# Shaping an antibody Fv against the Ig-like domain of MICA

A tryptophan, with its broad indole ring, sits just after a tyrosine and a proline in one loop of the target, the Ig-like C1-type domain of human MHC class I polypeptide-related sequence A (MICA). The binder was an antibody Fv, altered step by step from the best design so far, called the incumbent. All structures and binding changes were computed predictions, not measurements.

Target sequence: PMVNVTRSEASEGNITVTCRASGFYPWNITLSWRQDGVSLSHDTQQWGDVLPDGNGTYQTWVATRICQGEEQRFTCYMEHSGNHSTHPVP

Starting Fv: VH: QVQLVQSGAEVKKPGASVKVSCKAFGYTFTSYIIHWVRQAPGQGLEWVGWIIPADGETRYAQKFQGRVTMTRDTSISTAYMELSRLRSDDTAVYYCARHKPGGISGLDSWGQGTMVTVSS VL: DIQMTQSPSSVSASVGDRVTIACQASQYIDSWLNWYQQRPGKAPQLLIYKASNLHSGVPSRFSGSGSGTDFTLTINSLQPEDFATYYCQQTYSELLTFGGGTKLEIK

Here is the predicted structure of the unmutated complex.
């Protein structure tokens, strides 16, 4: 899968970081945020739908809010079909 | 809180069609996949198919291909399952349930079920 | 299609007992297996997702384990409200399938 991480403009010292996965098949995927290598709780994250992307594959996202300036502590973890990767906030 | 409310029981003759509704409350309807699962009397659970409410994409179990149509109306947060050319072995309770694959990956809220009875 | 085989099909047990229910997939499904509880006359309820994670509000006496093809649901110190039918279900494929169920009866 292709994984892309974006960040929002800061608002009151916080930003939203969004991790997007696309081009994957089959649809079953784990996509989550980690802080210092430790998975965030489910309650602090928002997941998007797993949706068709128009190419016979799927796309999805996961987002969380973090404090501005702490970006380097956060990574997006992706697991699909027995393979995994981590993706830092840019 | 989160609730899926289904339409009432139906009695049908063989060859007819039935359309069951499932109205969602307490969450963003377009953020979850809706599955339909049936259970014949005294039997186990059987997956019928799913619909993605955001764009209407569907998948059906092979045995229902050509007889089932799943639709939705996002303006009233309602999913529908229509089963045509009914047979006596379609007699079952039909459940809707929601699913978000990327997070909690189970069917975490279920409707109360709709009894569909097919008899001559 | 991925077939899910549950065993046993039924079990009799007493309050306080430890019960183990098995589920086997016909092919590799990683950890994409869920467990549901269905009390008589009620809709199923999610108990465990992704093989071992307890759903919100599920008592800690329930636990799940396994990966690949072989999975287990364990109920420690059985309570009166646990007498129900239990189903496993894979989500590895977008074409979902359920096990045949295990009915847990009071002895």
């Amino acid at each position: 899968p292709m994984v892309n991480v974006t960040r929002s403009e800061a608002s009151e010292g916080n930003i939203t970081v969004t991790c997007r996965a696309s081009g994957f098949y089959p649809w079953n995927i784990t996509l989550s945020w980690r802080q210092d290598g430790v998975s965030l709780s489910h309650d602090t994250q928002q997941w998007g739908d797993v949706l068709p992307d128009g190419n016979g594959t799927y796309q999805t996202w996961v987002a969380t809010r973090i404090c501005q300036g702490e970006e380097q502590r956060f990574t997006c973890y992706m697991e699909h079909s027995g393979n995994h990767s981590t993706h830092p906030v840019p | 809180q989160v609730q899926l409310v289904q339409s009432g029981a139906e009695v049908k003759k063989p060859g007819a069609s039935v359309k069951v509704s499932c109205k969602a409350f307490g969450y963003t309807f377009t953020s979850y996949i809706i599955h339909w699962v049936r259970q014949a009397p005294g039997q186990g659970l059987e997956w019928v198919g799913w619909i993605i409410p955001a764009d209407g994409e569907t998948r059906y179990a092979q045995k229902f291909q050509g007889r089932v149509t799943m639709t939705r109306d996002t303006s009233i947060s309602t999913a529908y399952m229509e089963l045509s050319r009914l047979r006596s072995d379609d007699t079952a309770v039909y459940y809707c349930a929601r699913h978000k694959p990327g997070g909690i990956s189970g069917l975490d809220s279920w409707g109360q079920g709709t009894m569909v009875t097919v008899s001559s | 299609d991925i077939q899910m085989t549950q065993s046993p099909s039924s079990v009799s047990a007493s309050v306080g007992d430890r019960v183990t229910i098995a589920c086997q997939a016909s092919q590799y499904i990683d950890s994409w297996l869920n467990w549901y509880q269905q009390r008589p006359g009620k809709a199923p309820q999610l108990l465990i997702y992704k093989a071992s994670n307890l759903h919100s509000g599920v008592p800690s006496r329930f636990s799940g384990s396994g990966s690949g093809t072989d999975f287990t649901l364990t109920i420690n110190s059985l309570q009166p409200e646990d007498f129900a039918t239990y189903y496993c279900q894979q989500t590895y494929s977008e074409l979902l399938t359920f096990g045949g169920g295990t009915k847990l009866e009071i002895k």

Numbering runs sequentially along each chain and follows no antibody scheme. Binder residues are labelled heavy or light.

## Step 1. Heavy Y32H/G103I

With heavy Y32H/G103I, predicted binding stayed as poor as before. The substitutions put a smaller ring in CDR-H1 and a branched side chain in CDR-H3. Neither the starting Fv nor this variant could be placed reliably on the target, and the start remained the incumbent.

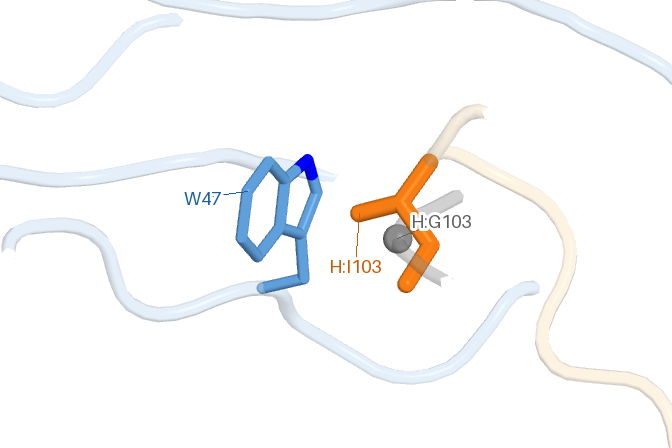
Heavy G103I near target W47, with the old side chain in gray, the new in orange and target residues in blue. In every panel, a dashed line is a polar contact in that particular model; the discussion ignores those that don't recur across predictions.

## Step 2. Heavy P101V

Heavy P101V improved predicted binding over the incumbent. A credible pose emerged, with the CDR-H3 valine nestled against target F24, W27 and V50. Valine suits such a hydrophobic patch, and removing proline may also have freed the loop's backbone. The substitution was carried forward.

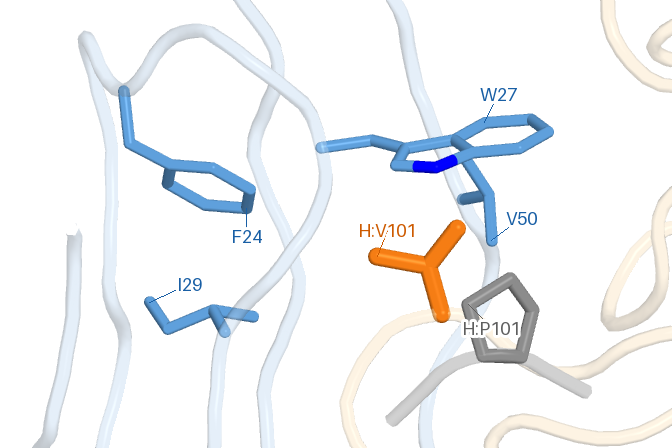
Heavy P101V with target F24, W27, I29 and V50.

## Step 3. Heavy S31Y and light Y92F

Heavy S31Y with light Y92F amounted to a predicted setback. Heavy S31, in CDR-H1, had hydrogen-bonded to target D49, while light Y92, in CDR-L3, had only grazed target P26 and N28. The variant had no dependable pose and was dropped. Tyrosine may have been too bulky at heavy 31, but neither change was tested alone.

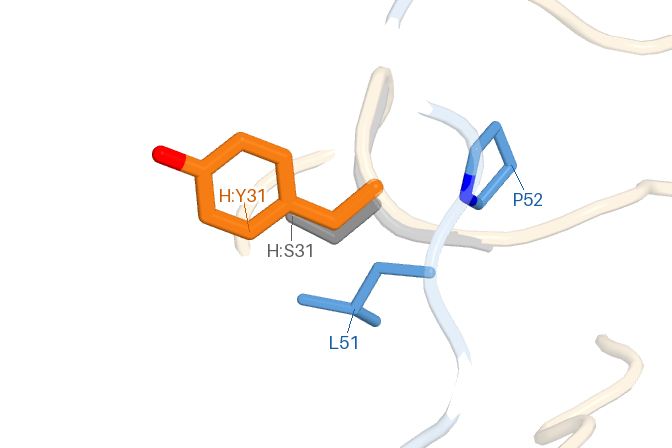
Heavy S31Y with target L51 and P52, the old binder laid onto the new pose.

## Step 4. Light Y92D

With light Y92D, modelled binding weakened. A short acidic side chain replaced the ring at the fringe of target P26 and N28, and the placement became uncertain. Such faint contacts did not explain the loss. The incumbent stayed.

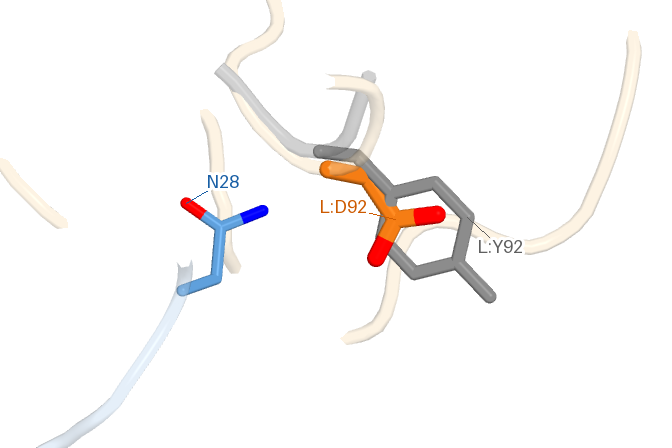
Light Y92D beside target N28.

## Step 5. Light T91S

Light T91S made predicted binding deteriorate sharply against the incumbent. This CDR-L3 threonine had made backbone hydrogen bonds with target W27 and N28. Serine lacks only a methyl group and has the same backbone atoms, so those bonds offered no simple reason why the pose became unreliable. The variant was set aside.

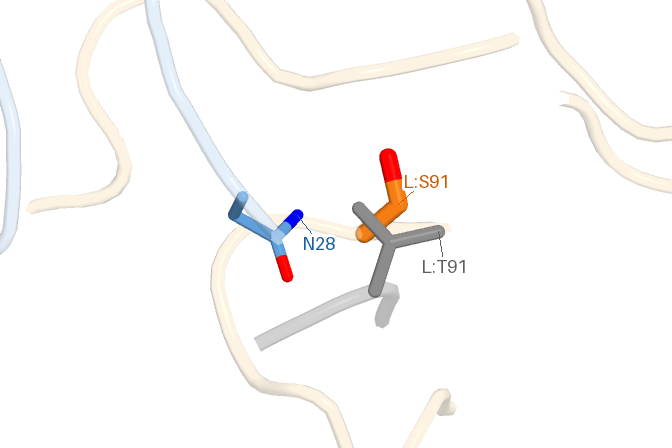
Light T91S beside target N28.

## Step 6. Heavy A54S

Heavy A54S was, in sum, a neutral change in the prediction. The CDR-H2 alanine had brushed target V50 and L51, whereas serine rested against target D49 and hydrogen-bonded to the V50 backbone. Heavy I33 and I52 gained packing against target V50, and heavy G102 a backbone bond with target I29, but heavy S31 lost its bond to target D49. Gains and losses may have cancelled, and alanine stayed.

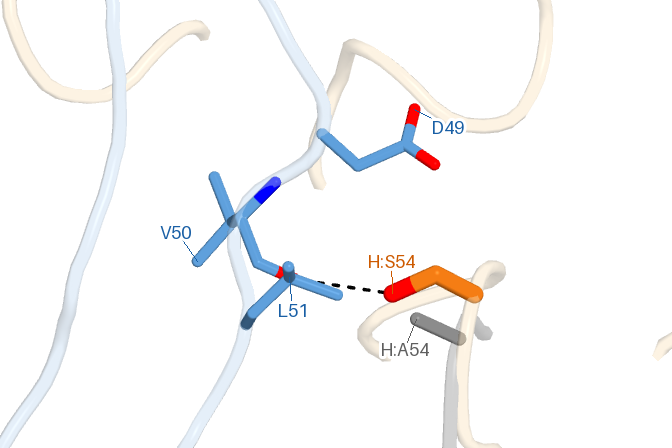
Heavy A54S with target D49, V50 and L51.

## Step 7. Heavy S31A/G102M and light T91V

With heavy S31A/G102M and light T91V, computed binding weakened greatly. Alanine removed the hydroxyl available to target D49, and valine removed the one at light 91. Heavy G102, in CDR-H3, had skimmed target I29, T30, L31 and W47, where methionine may have lacked room. With no trustworthy pose, the cause remained open, and nothing was kept.

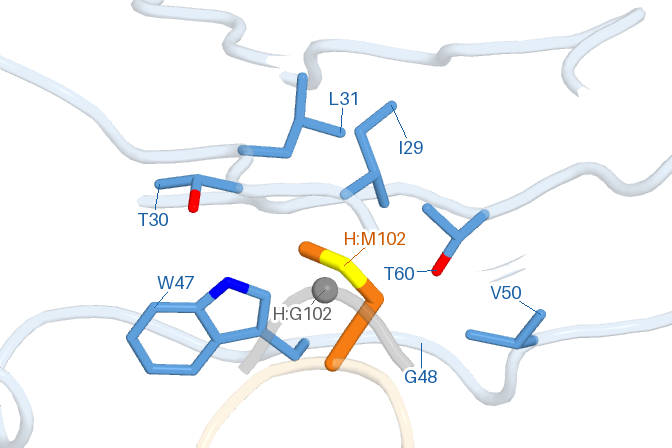
Heavy G102M with target I29, T30, L31, W47, G48, V50 and T60.

## Step 8. Heavy K100Q/V101I and light T91S

Heavy K100Q/V101I with light T91S sent predicted binding far below the incumbent's. Heavy K100, in CDR-H3, had lain against target W47 and hydrogen-bonded to the G48 backbone. Glutamine removed its charge, isoleucine enlarged the residue facing target F24, W27 and V50, and the light substitution repeated step 5. No reliable pose showed which mattered, and the variant was discarded.

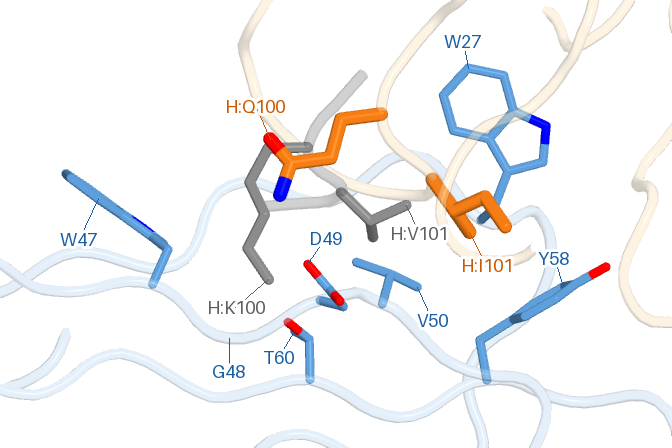
Heavy K100Q/V101I with target W27, W47, G48, D49, V50, Y58 and T60.

## Step 9. Heavy S31D

The verdict on heavy S31D was a predicted setback. Serine had hydrogen-bonded to target D49, and aspartate plausibly repelled that carboxylate, although the new pose was too uncertain to confirm it. The incumbent was retained.

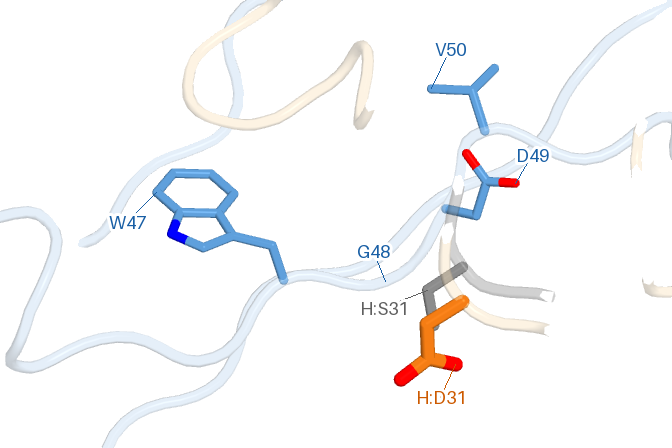
Heavy S31D with target W47, G48, D49 and V50.

## Step 10. Heavy T30R/G103S

With heavy T30R/G103S, modelled binding fell steeply. Heavy T30, in CDR-H1, had hydrogen-bonded to target D49, and heavy G103 had lightly touched target H42 and W47. Arginine might have been too long despite its complementary charge, or CDR-H3 might have needed glycine's flexibility. The variant could not be placed with confidence and was dropped.

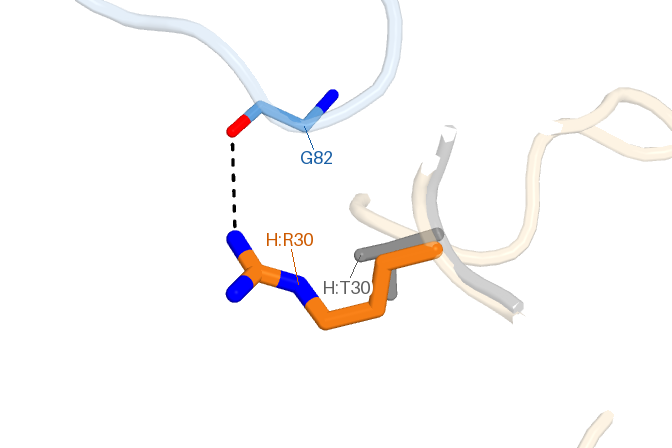
Heavy T30R with target G82, the old binder laid onto the new pose.

## Step 11. Heavy S31T/K100Q and light T91S

Heavy S31T/K100Q with light T91S improved predicted binding greatly over the incumbent, and all three were carried forward. Heavy T31 packed against target G48, giving up serine's bond to D49. Heavy Q100 kept the contact with target W47 and traded the G48 backbone bond for packing and a hydrogen bond with target H42, a good partner for an amide. Light S91 now only brushed target W27 and N28, and heavy I52 shifted from target P52 to V50.

Light T91S had fared badly alone, and again beside heavy K100Q in step 8. This variant differed from step 8 only in having heavy T31 and V101, so the effects apparently depended on one another, and no single substitution earned the credit.

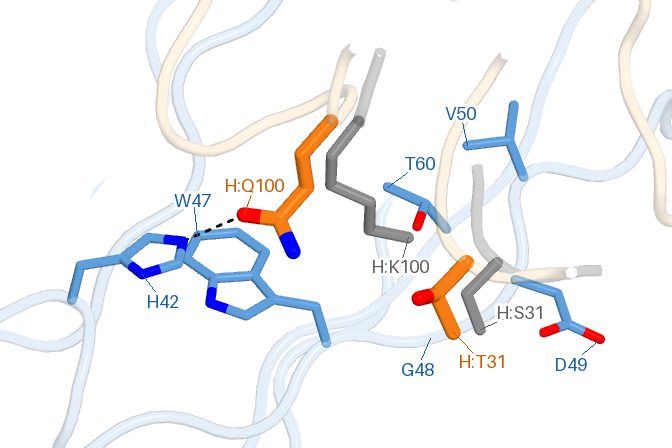
Heavy S31T/K100Q with target H42, W47, G48, D49, V50 and T60.

## Step 12. Light D30E/Y92D

With light D30E/Y92D, predicted binding improved slightly. In CDR-L1, the longer glutamate reached target S81 and hydrogen-bonded to the G82 backbone, though it remained near the like charge of target E79. Light D92 grazed target P26 and N28 as tyrosine had. The extra reach seemed the likelier benefit, and both substitutions joined the incumbent.

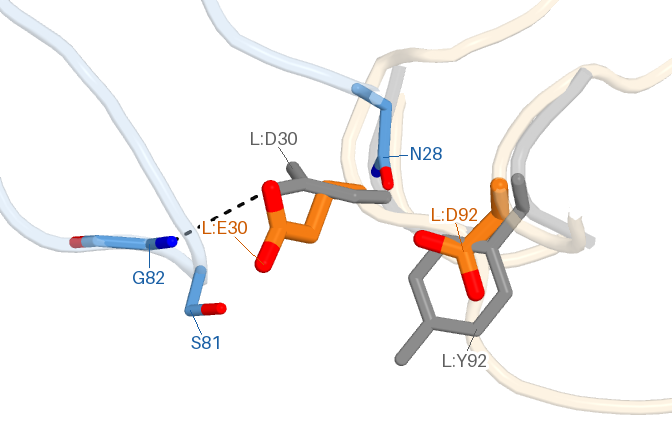
Light D30E/Y92D with target N28, S81 and G82.

## Step 13. Heavy I52L/H99F

Heavy I52L/H99F came out neutral in the prediction. In CDR-H2, leucine kept the contact with target Y58 and added V50, while in CDR-H3 phenylalanine leaned on target W27 as histidine had. Heavy T31 gained packing against target W47, light E94 bonded to target W27, and light E30 was no longer close to target E79. However, heavy H35 lost target W27, and light K50 lost its salt bridge with target E79. The exchange appeared even and was not kept.

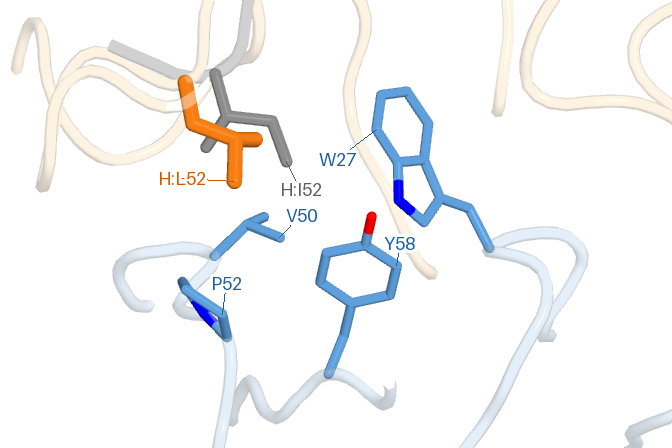
Heavy I52L with target W27, V50, P52 and Y58.

## Step 14. Heavy T31N/E57Q

With heavy T31N/E57Q, computed binding held steady. Asparagine stayed against target G48 and added hydrogen bonds to the W47 and D49 backbones. Heavy Q57, in CDR-H2, bonded to target Y58, where glutamate had merely skirted P52 and Y58. Heavy I52 lost its packing with target Y58, and light E30 its proximity to target E79. The new bonds may only have repaid the cost of displacing water, and the incumbent stood.

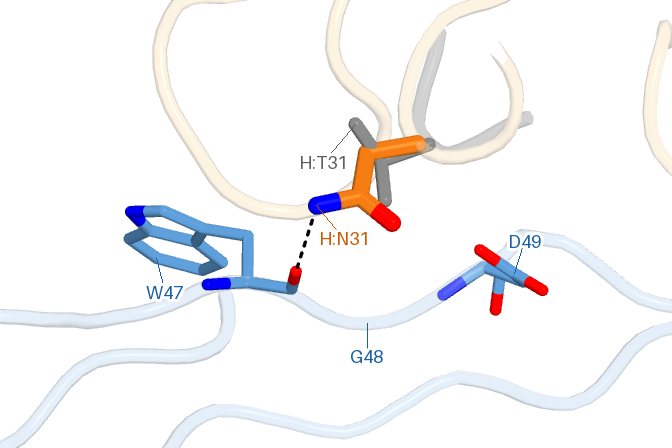
Heavy T31N with target W47, G48 and D49.

## Step 15. Light D92Y

Light D92Y left predicted binding level with the incumbent's. Either residue made only glancing contact with target P26 and N28. Elsewhere, light L96 met target W27, and light E30 drew away from target E79. This reversal suggested that the small gain in step 12 owed more to light E30. Aspartate stayed.

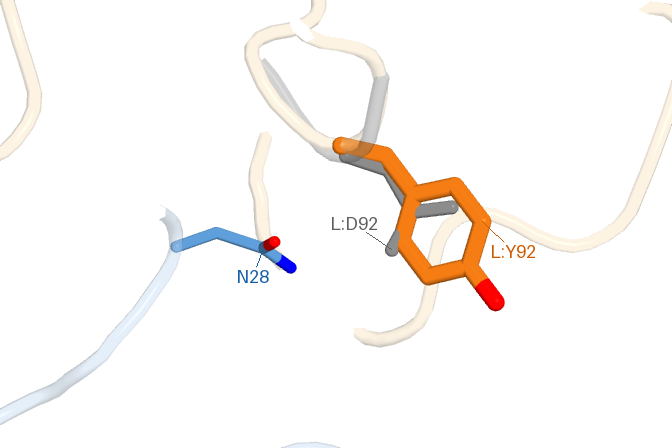
Light D92Y beside target N28.

## Step 16. Light E30D/S91T

Light E30D/S91T added up to a predicted setback. The shorter aspartate lost target S81 and G82 but stayed near E79, while threonine regained a backbone bond with target W27. Heavy I52 picked up target P52, and light L96 met target W27. The hydrogen bond from heavy Q100 to target H42 disappeared, as did the salt bridge from light K50 to target E79. The polar losses probably outweighed the gains, and neither reversal was kept.

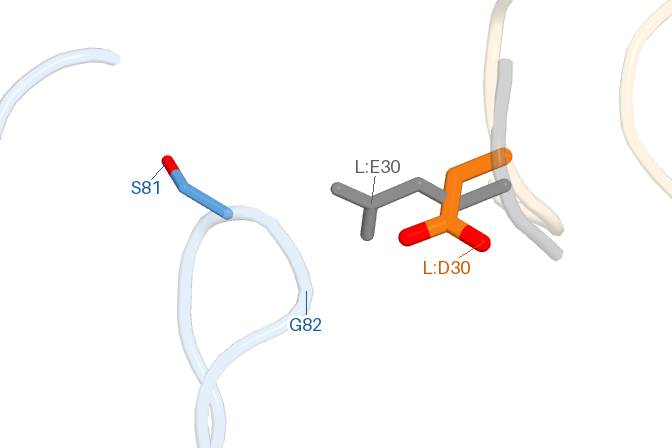
Light E30D with target S81 and G82.

## The resulting design

The best design was that of step 12, carrying heavy S31T/K100Q/P101V and light D30E/T91S/Y92D. Its predicted binding was far better than the start's, with moderate confidence in the interface.

Final Fv: VH: QVQLVQSGAEVKKPGASVKVSCKAFGYTFTTYIIHWVRQAPGQGLEWVGWIIPADGETRYAQKFQGRVTMTRDTSISTAYMELSRLRSDDTAVYYCARHQVGGISGLDSWGQGTMVTVSS VL: DIQMTQSPSSVSASVGDRVTIACQASQYIESWLNWYQQRPGKAPQLLIYKASNLHSGVPSRFSGSGSGTDFTLTINSLQPEDFATYYCQQSDSELLTFGGGTKLEIK

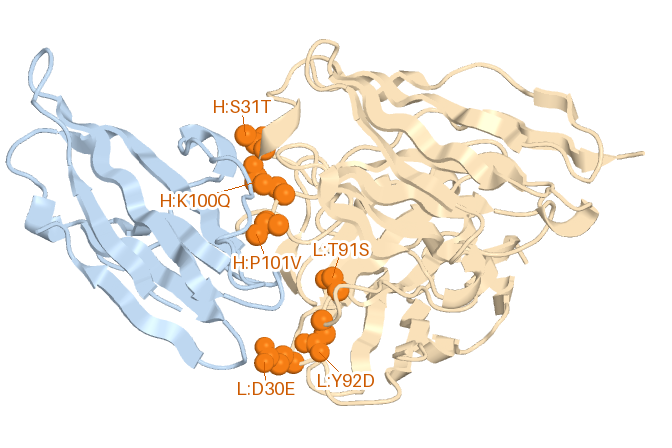
The final complex, with the target in pale blue, the binder in pale orange and side chains that differ from the start as orange spheres.

## What this target wants

The predictions favored a binder that surrounded target W27, here with heavy I33, H35, W50, H99 and V101 and light E94. A compact hydrophobic residue at heavy 101 had the clearest support. Around it, the favored CDR-H3 offered an amide at heavy 100 for target H42 and W47, and a glycine at heavy 102 whose backbone paired with target I29 and L31.

At the edges, the predictions favored small, uncharged polar residues at heavy 30 and 31 beside target G48 and D49, and glutamate's reach at light 30 toward target S81 and G82. Light K50 supplied a positive partner for target E79, and light E94 hydrogen-bonded to target Y25 and Y58.

The predictions disfavored an acid at heavy 31. Bulk at heavy 30, 31 or 101 to 103 also looked unpromising, though it was tested only in combinations. Extra contacts alone did not ensure better predicted binding, and the choices at light 91 and 92 depended on the rest of the design.